The target is a thiol:disulfide oxidoreductase related to ResA, from Brachybacterium, and the sequence used here may be just one domain of the protein.

Target sequence: MEIPPEVRAAPLEVRGTTYSGDDFDSAALRGAPLVINVWYASCPPCRVEAPALKAVHADYGPPGVEFVGVNTRDKAGPAAAFEETFGITYPSIPDPDGAVIASMDGSVSPNAVPTTLILDAEGRVAARITNAADQSTLESLLDAVLEEGA

The starting binder was a helical miniprotein of 67 residues: MTLKERFEEAGEELKEKNPELYEDFKDEYFDKEEFKEMLDNEEELSEDDYEELLFILEILQKAIEKQ

Modelled complex:
Amino acid sequence: MEIPPEVRAAPLEVRGTTYSGDDFDSAALRGAPLVINVWYASCPPCRVEAPALKAVHADYGPPGVEFVGVNTRDKAGPAAAFEETFGITYPSIPDPDGAVIASMDGSVSPNAVPTTLILDAEGRVAARITNAADQSTLESLLDAVLEEGA
Amino acid sequence: MTLKERFEEAGEELKEKNPELYEDFKDEYFDKEEFKEMLDNEEELSEDDYEELLFILEILQKAIEKQ
Repeated sequence: MEIPPEVRAAPLEVRGTTYSGDDFDSAALRGAPLVINVWYASCPPCRVEAPALKAVHADYGPPGVEFVGVNTRDKAGPAAAFEETFGITYPSIPDPDGAVIASMDGSVSPNAVPTTLILDAEGRVAARITNAADQSTLESLLDAVLEEGA
Repeated sequence: MTLKERFEEAGEELKEKNPELYEDFKDEYFDKEEFKEMLDNEEELSEDDYEELLFILEILQKAIEKQ
């Protein structure tokens, strides 16, 4: 679902500590689009979308587009094993208690994994993809959001 | 080997090589009742469930490989 700029809701704030121990705060990343991917390691459609996320991150990633995962179930070990299996290199925030998901103001259902949000440079939700994302859809949405900020 | 035997072997190997990492996998993988029931009934699994268990084994094997 793509959301036109004139009807986007207020900026979304995502905060947490990543598996590596770094603090993440989406408000510090205003000025660039942000891809938020909600996932867990034993999730079959998360496996399906992982190659697309890797490829888009390689092509669009920092300093252009920022990426973060929100992992709903896993401790560091399984999350790292998944990431290494698929070559995912952007950080993820563990969210086993659902507090990060709850802070997203209903933009993500806890039962709808995977979900990918694309925030515009102002932090407003510009697109939401439920179920496995594909590369061409991600690229089209990111190109549109990037053109807005050009 | 059956999927159950492969899971047990992976669990034993991981626990021996890295007990702390084994604890990361324990509740959601080794002790998860849904997966235990699927492993006990391998011949009755749907194609999707069988592939899910094979994928989980791949994740476990990747974790072991890094030890």

The site combined two stretches of the target, one from Ala41 to Arg47 and the other from Arg73 to Phe86, where a charged loop leads into a helix. The binder faced them mainly with its second and fourth helices. All structures here were computed, and every effect on binding is a prediction from how a model judged the interface, not a measurement. Each candidate added its mutations to the running best.

## Candidate 1

The pair p.Glu51Ser + p.Lys62Val, both in the binder's fourth helix, came out ahead in the prediction and became the running best. Glu51 had only grazed the target's Arg47, and serine made no lasting contact. Lys62 had rested against the target's Ala81 and Glu84, whereas the compact, nonpolar valine met Glu84 and Thr85. Either mutation could have supplied the gain.

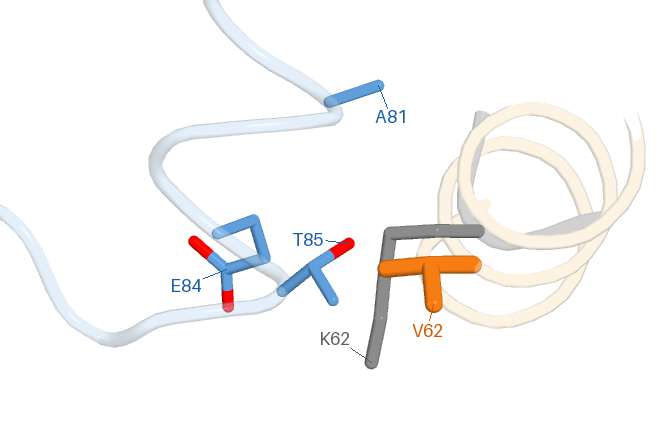
Close-up of p.Lys62Val beside Ala81, Glu84 and Thr85, with the old side chain gray, the new one orange and target residues blue. These views use one predicted model apiece and draw its polar contacts as dashes; some don't hold up in repeat predictions, and the text doesn't count them.

## Candidate 2

In the second helix, p.Asp24Pro + p.Phe25Ala was predicted to weaken binding greatly, and the binder could no longer be placed with confidence. Asp24 had touched the target's Lys75 and Gly77 and hydrogen-bonded to the Gly77 backbone, while Phe25 had covered Pro78. Proline cannot make that bond and tends to disrupt helices, and alanine removes the ring, so both were plausible culprits.

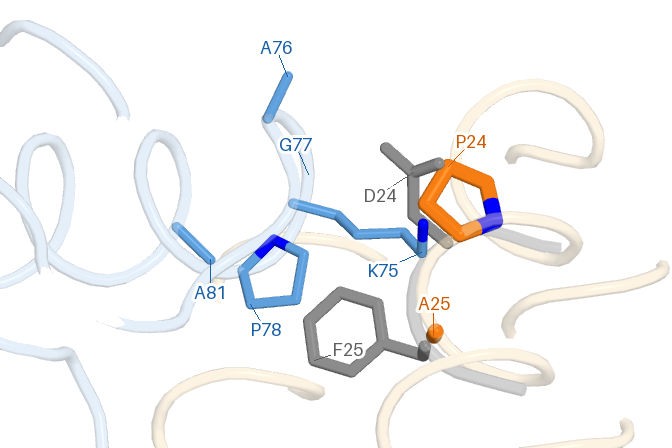
p.Asp24Pro + p.Phe25Ala laid onto the earlier design's pose, near target residues Lys75 to Pro78 and Ala81.

## Candidate 3

With p.Leu21Asn + p.Ala63Ile, the design was a poorer predicted binder. Asn21, in the second helix, still touched the target's Gly77. Ile63, in the fourth, sat against Ala81, which alanine had only brushed. The binder's Phe25 also reached Ala81, and its Ile59 reached Thr85. These added contacts did not explain the decline.

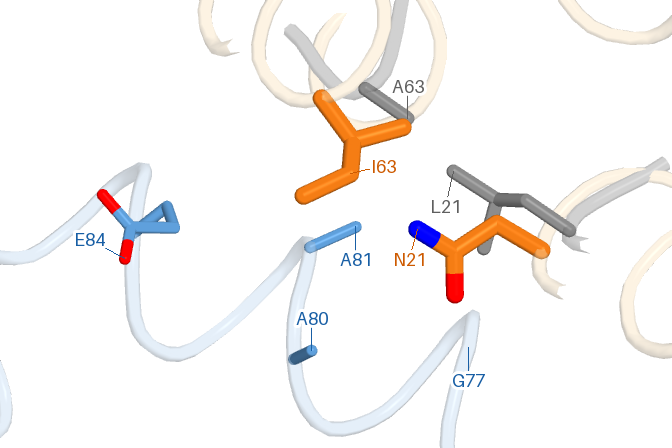
p.Leu21Asn + p.Ala63Ile with the target's Gly77, Ala80, Ala81 and Glu84.

## Candidate 4

The combination p.Phe25Val + p.Phe55Ile fell far behind in the prediction, leaving no reliable pose. The binder's Phe25 had lain against the target's Pro78, and Phe55, in the fourth helix, against Arg47. Flat rings suit both proline and arginine, and shorter, branched side chains may have failed to replace them, though the two effects could not be separated.

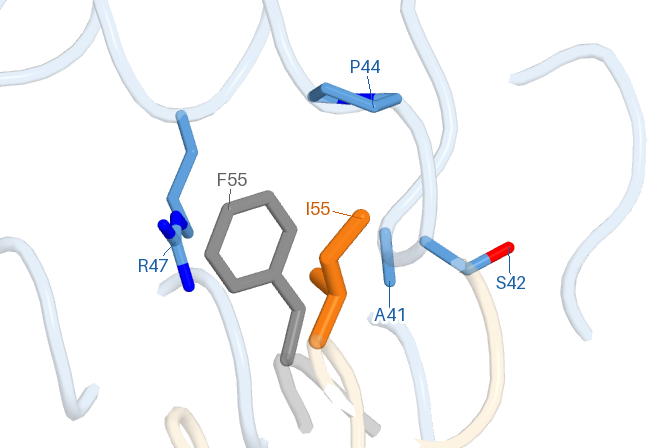
p.Phe55Ile with the target's Ala41, Ser42, Pro44 and Arg47.

## Candidate 5

On its own, p.Phe25Leu made a much poorer predicted binder, again without a dependable placement. Leucine is hydrophobic and comfortable in a helix, so nonpolar character was evidently not enough. The target's Pro78 probably needed the broad aromatic face of the binder's Phe25.

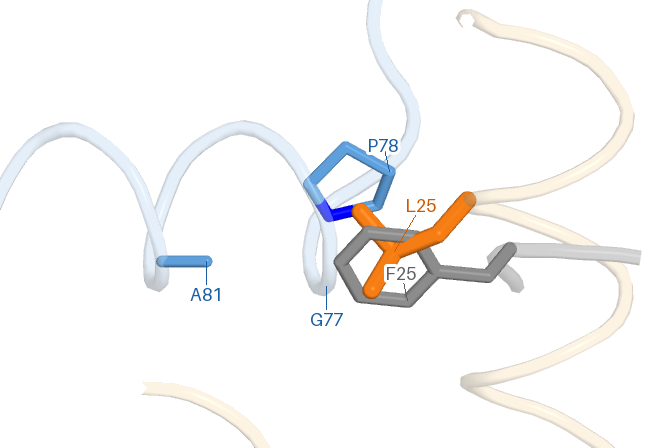
p.Phe25Leu with the target's Gly77, Pro78 and Ala81.

## Candidate 6

Next, p.Phe25Leu + p.Lys66Arg was predicted to weaken binding severely, and the pose remained uncertain. Lys66, near the end of the binder's fourth helix, had formed a salt bridge with the target's Glu84. Arginine keeps that positive charge but did not rescue Leu25, whose effect alone was large enough to hide any contribution from it.

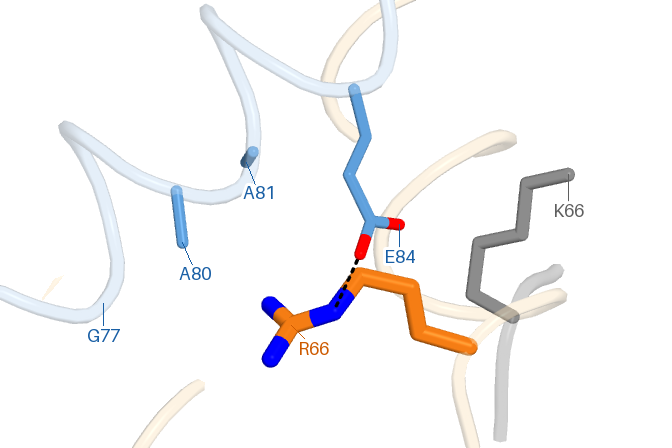
p.Lys66Arg with the target's Gly77, Ala80, Ala81 and Glu84.

## Candidate 7

The second-helix mutation p.Glu28Gln came out about level and was not kept. Glu28 had touched the target's Asp74 and Pro78 and hydrogen-bonded to the Lys75 backbone, despite sharing the negative charge of Asp74. Glutamine preserved those contacts and replaced the repulsion with a hydrogen bond to Asp74. The tidier chemistry brought no predicted gain, suggesting that charge mattered little here.

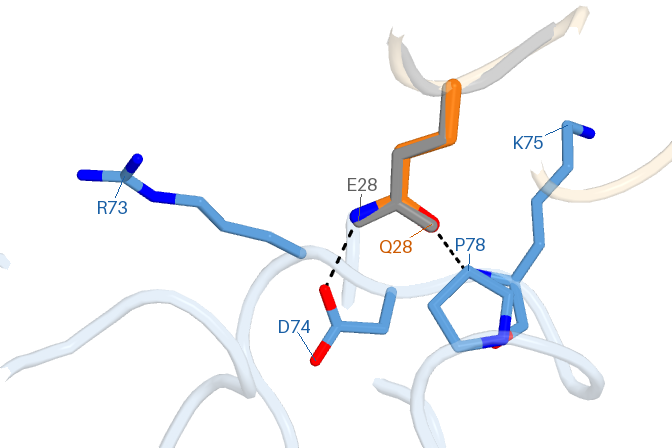
p.Glu28Gln with the target's Arg73, Asp74, Lys75 and Pro78.

## Candidate 8

Two fourth-helix mutations, p.Asp48Glu + p.Ile59Leu, were predicted to strengthen binding and entered the running best. Neither acid at position 48 held a contact with the target. Leu59 kept isoleucine's contacts with the target's Ala81 and Phe82 and also reached Ala41. Leucine may have fitted this nonpolar patch better, but both replacements also favor helix formation, and neither was tested alone.

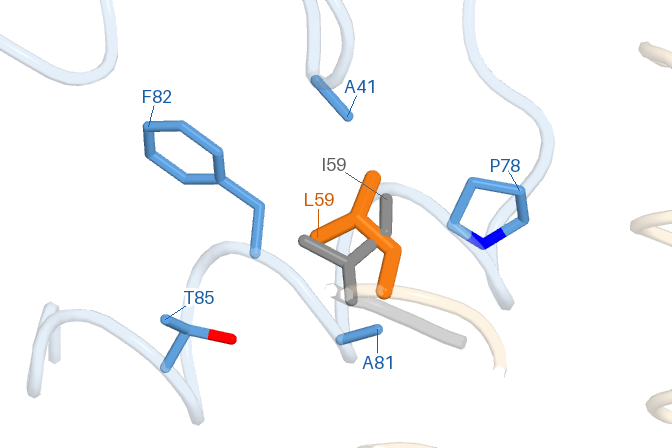
p.Ile59Leu with the target's Ala41, Pro78, Ala81, Phe82 and Thr85.

## Candidate 9

Restoring lysine with p.Val62Lys left predicted binding essentially unchanged, so valine stayed. Val62 had been touching the target's Ala81 and Glu84. Lysine touched those and Thr85, while the binder's Tyr29 picked up Ser42. The position seemed tolerant, which cast doubt on valine as the source of the first candidate's gain.

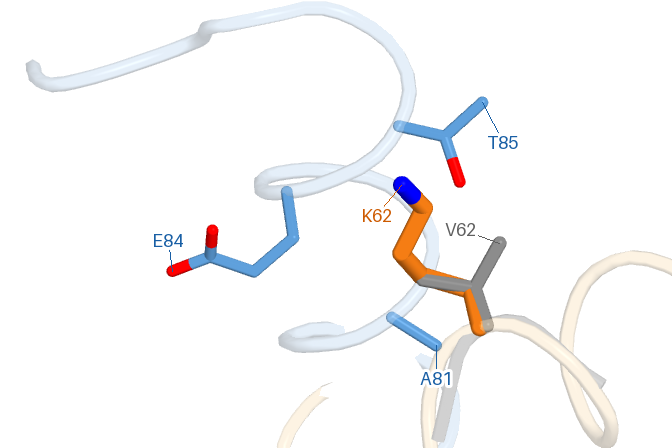
p.Val62Lys with the target's Ala81, Glu84 and Thr85.

## Candidate 10

The design carrying p.Tyr29Leu, in the second helix, came out far behind in the prediction. Tyrosine had leaned on the target's Pro78, but leucine kept no stable hold on the target. Elsewhere, the binder's Glu52 lost Ser42, and Phe55 traded Pro44 for Phe82 and Phe86. A new salt bridge from the binder's Asp27 to Lys75 did not compensate. The larger aromatic side chain probably helped seat the whole binder.

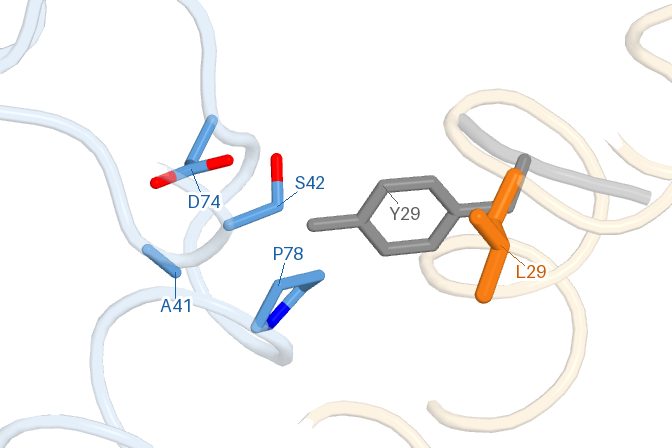
p.Tyr29Leu with the target's Ala41, Ser42, Asp74 and Pro78.

## Candidate 11

In the fourth helix, p.Glu52Asn gave a better predicted binder and became the running best. Glutamate had touched and hydrogen-bonded to the target's Ser42. Asparagine bonded to the Ser42 backbone and to Arg47, and rested against Pro44. Its short amide can both donate and accept hydrogen bonds, which likely suited this spot.

The binder's Asp24, Tyr29 and Phe55 also gained contacts with Pro78, Ser42 and Phe82, respectively. The improvement came even though Phe55 left Pro44, Leu59 left Ala41, and Glu58 lost its salt bridge to Arg47.

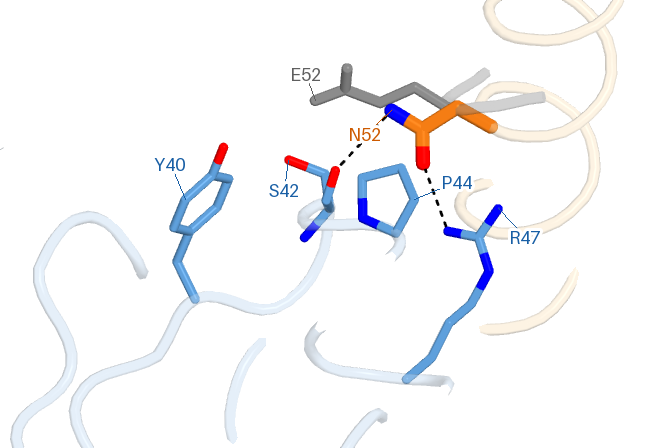
p.Glu52Asn with the target's Tyr40, Ser42, Pro44 and Arg47.

## Candidate 12

Together, p.Tyr29Phe + p.Ala63Leu were predicted to weaken binding. Phe29 retained tyrosine's contacts with the target's Ser42 and Pro78, and Leu63 extended to Gly77 and Ala81. Meanwhile, the binder's Leu21 and Phe25 lost Gly77, and Asp24 lost Pro78. Bulk at position 63 may have crowded the second helix, consistent with the earlier Ile63 candidate, but the missing tyrosine hydroxyl could also have mattered.

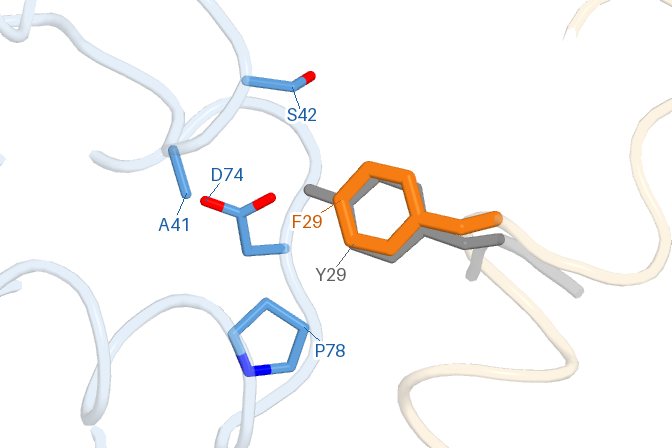
p.Tyr29Phe with the target's Ala41, Ser42, Asp74 and Pro78.

## Candidate 13

The charge reversal p.Glu65Lys made no real difference to the prediction and was set aside. Neither side chain, near the end of the binder's fourth helix, engaged the target consistently, which probably explained the indifference.

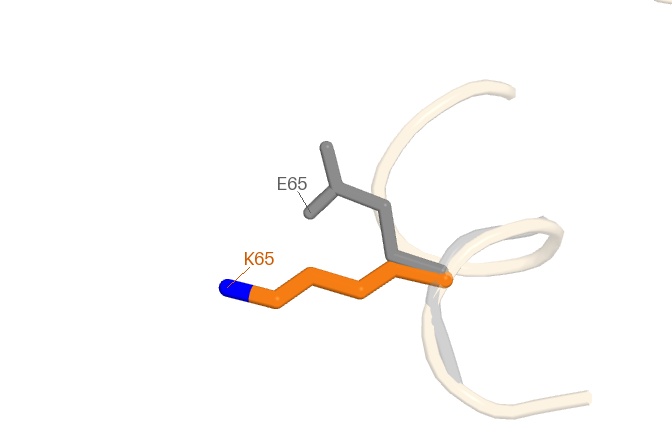
p.Glu65Lys, with no target residue close enough to be drawn.

## Candidate 14

A much poorer predicted binder resulted from p.Glu28Ser + p.Phe55Met. Ser28 kept the hydrogen bond to the target's Lys75 backbone but no longer touched Asp74 or Pro78. Met55 stayed by Arg47, yet left Phe82 and Phe86 for Ser42, Cys43 and Pro44. The binder's Asn52 also lost its bonds to Ser42 and Arg47, perhaps because the flexible methionine intruded there. Gains elsewhere, including the restored Glu58 salt bridge, were not enough, and neither mutation could be blamed alone.

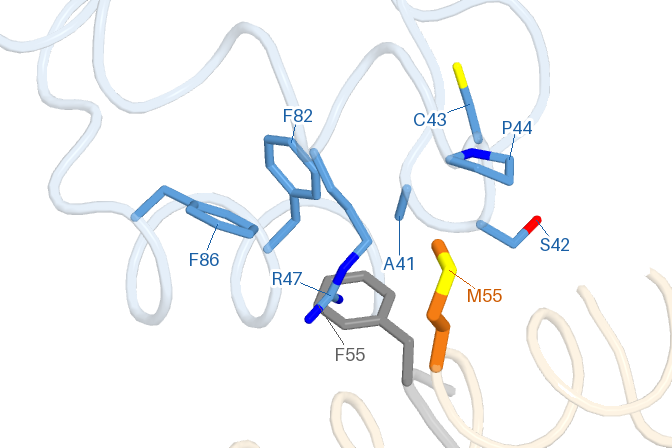
p.Phe55Met with target residues Ala41 to Pro44, Arg47, Phe82 and Phe86.

## Candidate 15

With p.Leu21Tyr, the design finished roughly even in the prediction, and leucine was retained. Tyrosine kept the contact with the target's Gly77 and added Ala80. The binder's Asp24 gained a hydrogen bond to the Ala76 backbone but lost Pro78, and Asp27 paired with Lys75. There seemed to be room for a larger residue, but little reward for it.

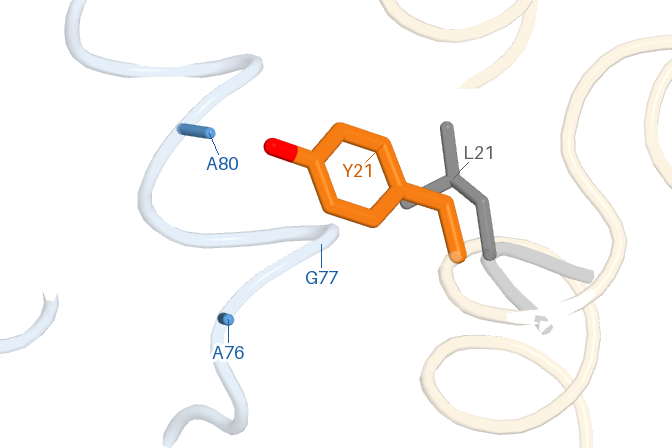
p.Leu21Tyr with the target's Ala76, Gly77 and Ala80.

## Candidate 16

Adding a hydroxyl through p.Phe25Tyr was predicted to weaken binding sharply. The ring still met the target's Gly77 and Pro78, and it gained a hydrogen bond to the Gly77 backbone. The binder's Glu28 even exchanged its repulsion with Asp74 for a salt bridge to Arg73. However, Leu21 lost Gly77 and Asp24 lost Pro78. Given the smaller replacements tried earlier, this spot apparently required a close fit, with no room for an extra polar group.

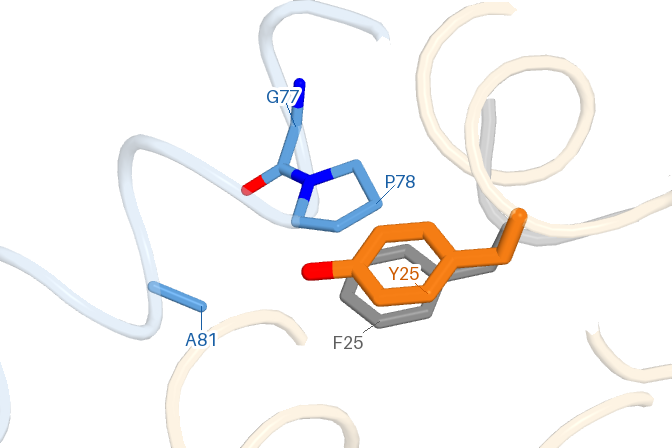
p.Phe25Tyr with the target's Gly77, Pro78 and Ala81.

## Candidate 17

Predicted binding held steady with p.Leu21Val, which was not carried forward. The shorter valine only skimmed the target's Gly77, while the binder's Asp27 formed a salt bridge with Lys75. Since tyrosine had also been neutral, size at position 21 appeared unimportant.

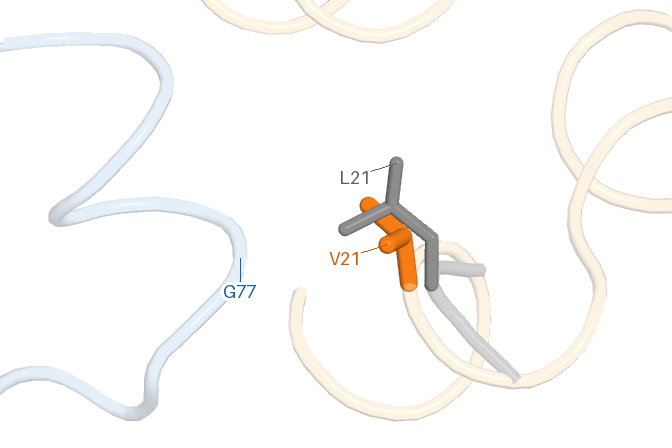
p.Leu21Val with the target's Gly77.

## Candidate 18

The second-helix pair p.Asp27Asn + p.Glu28Tyr came out far behind in the prediction. Asp27 had made only marginal contact with the target's Lys75, and asparagine lost it. Tyr28 lay against Arg73, giving up Asp74, Pro78 and the bond to the Lys75 backbone. That loss was a likely cause, although removing the charge at position 27 may have contributed.

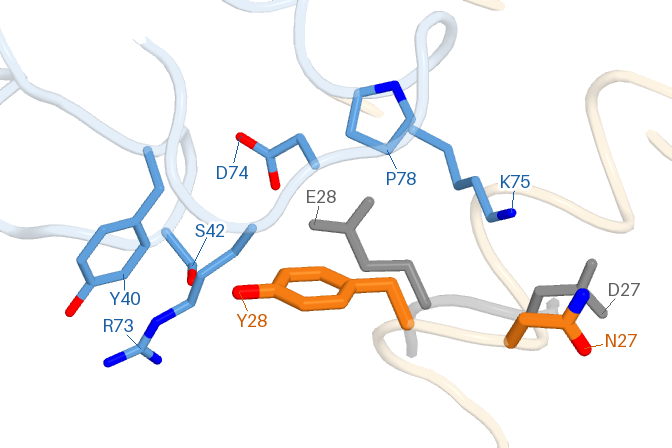
p.Asp27Asn + p.Glu28Tyr with the target's Tyr40, Ser42, Arg73, Asp74, Lys75 and Pro78.

## What the predictions favor

The overall best was candidate 11, carrying p.Asp48Glu + p.Glu51Ser + p.Glu52Asn + p.Ile59Leu + p.Lys62Val. It was a far better predicted binder than the starting design, with a confidently modelled interface.

Final sequence: MTLKERFEEAGEELKEKNPELYEDFKDEYFDKEEFKEMLDNEEELSEEDYSNLLFILELLQVAIEKQ

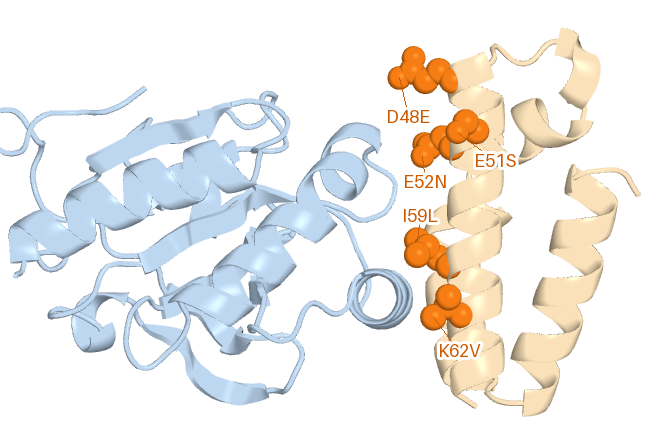
The final complex, with the target pale blue, the binder pale orange and side chains that differ from the start as orange spheres.

On the binder's second helix, the predictions favor aromatic cover for the target's Gly77 and Pro78: phenylalanine specifically at position 25, and tyrosine at 29, which also meets Ser42. Beside them, Asp24 and a glutamate or glutamine at 28 supply hydrogen bonds to the target's backbone.

On the fourth helix, they favor asparagine at 52, linking the target's Ser42 and Arg47. The best design also placed Phe55 against Arg47, Phe82 and Phe86, and Leu59 against Ala81 and Phe82, though these choices were tested only in pairs. Binder positions 21, 62 and 65 tolerated the single substitutions tried.

The predictions argue most clearly against replacing Phe25, even with tyrosine, or exchanging Tyr29 for leucine. Paired mutations also suggest avoiding proline at 24, serine or tyrosine at 28, loss of the ring at 55 and bulk at 63. Extra salt bridges or hydrogen bonds did not make up for a disturbed fit around the target's Gly77 and Pro78.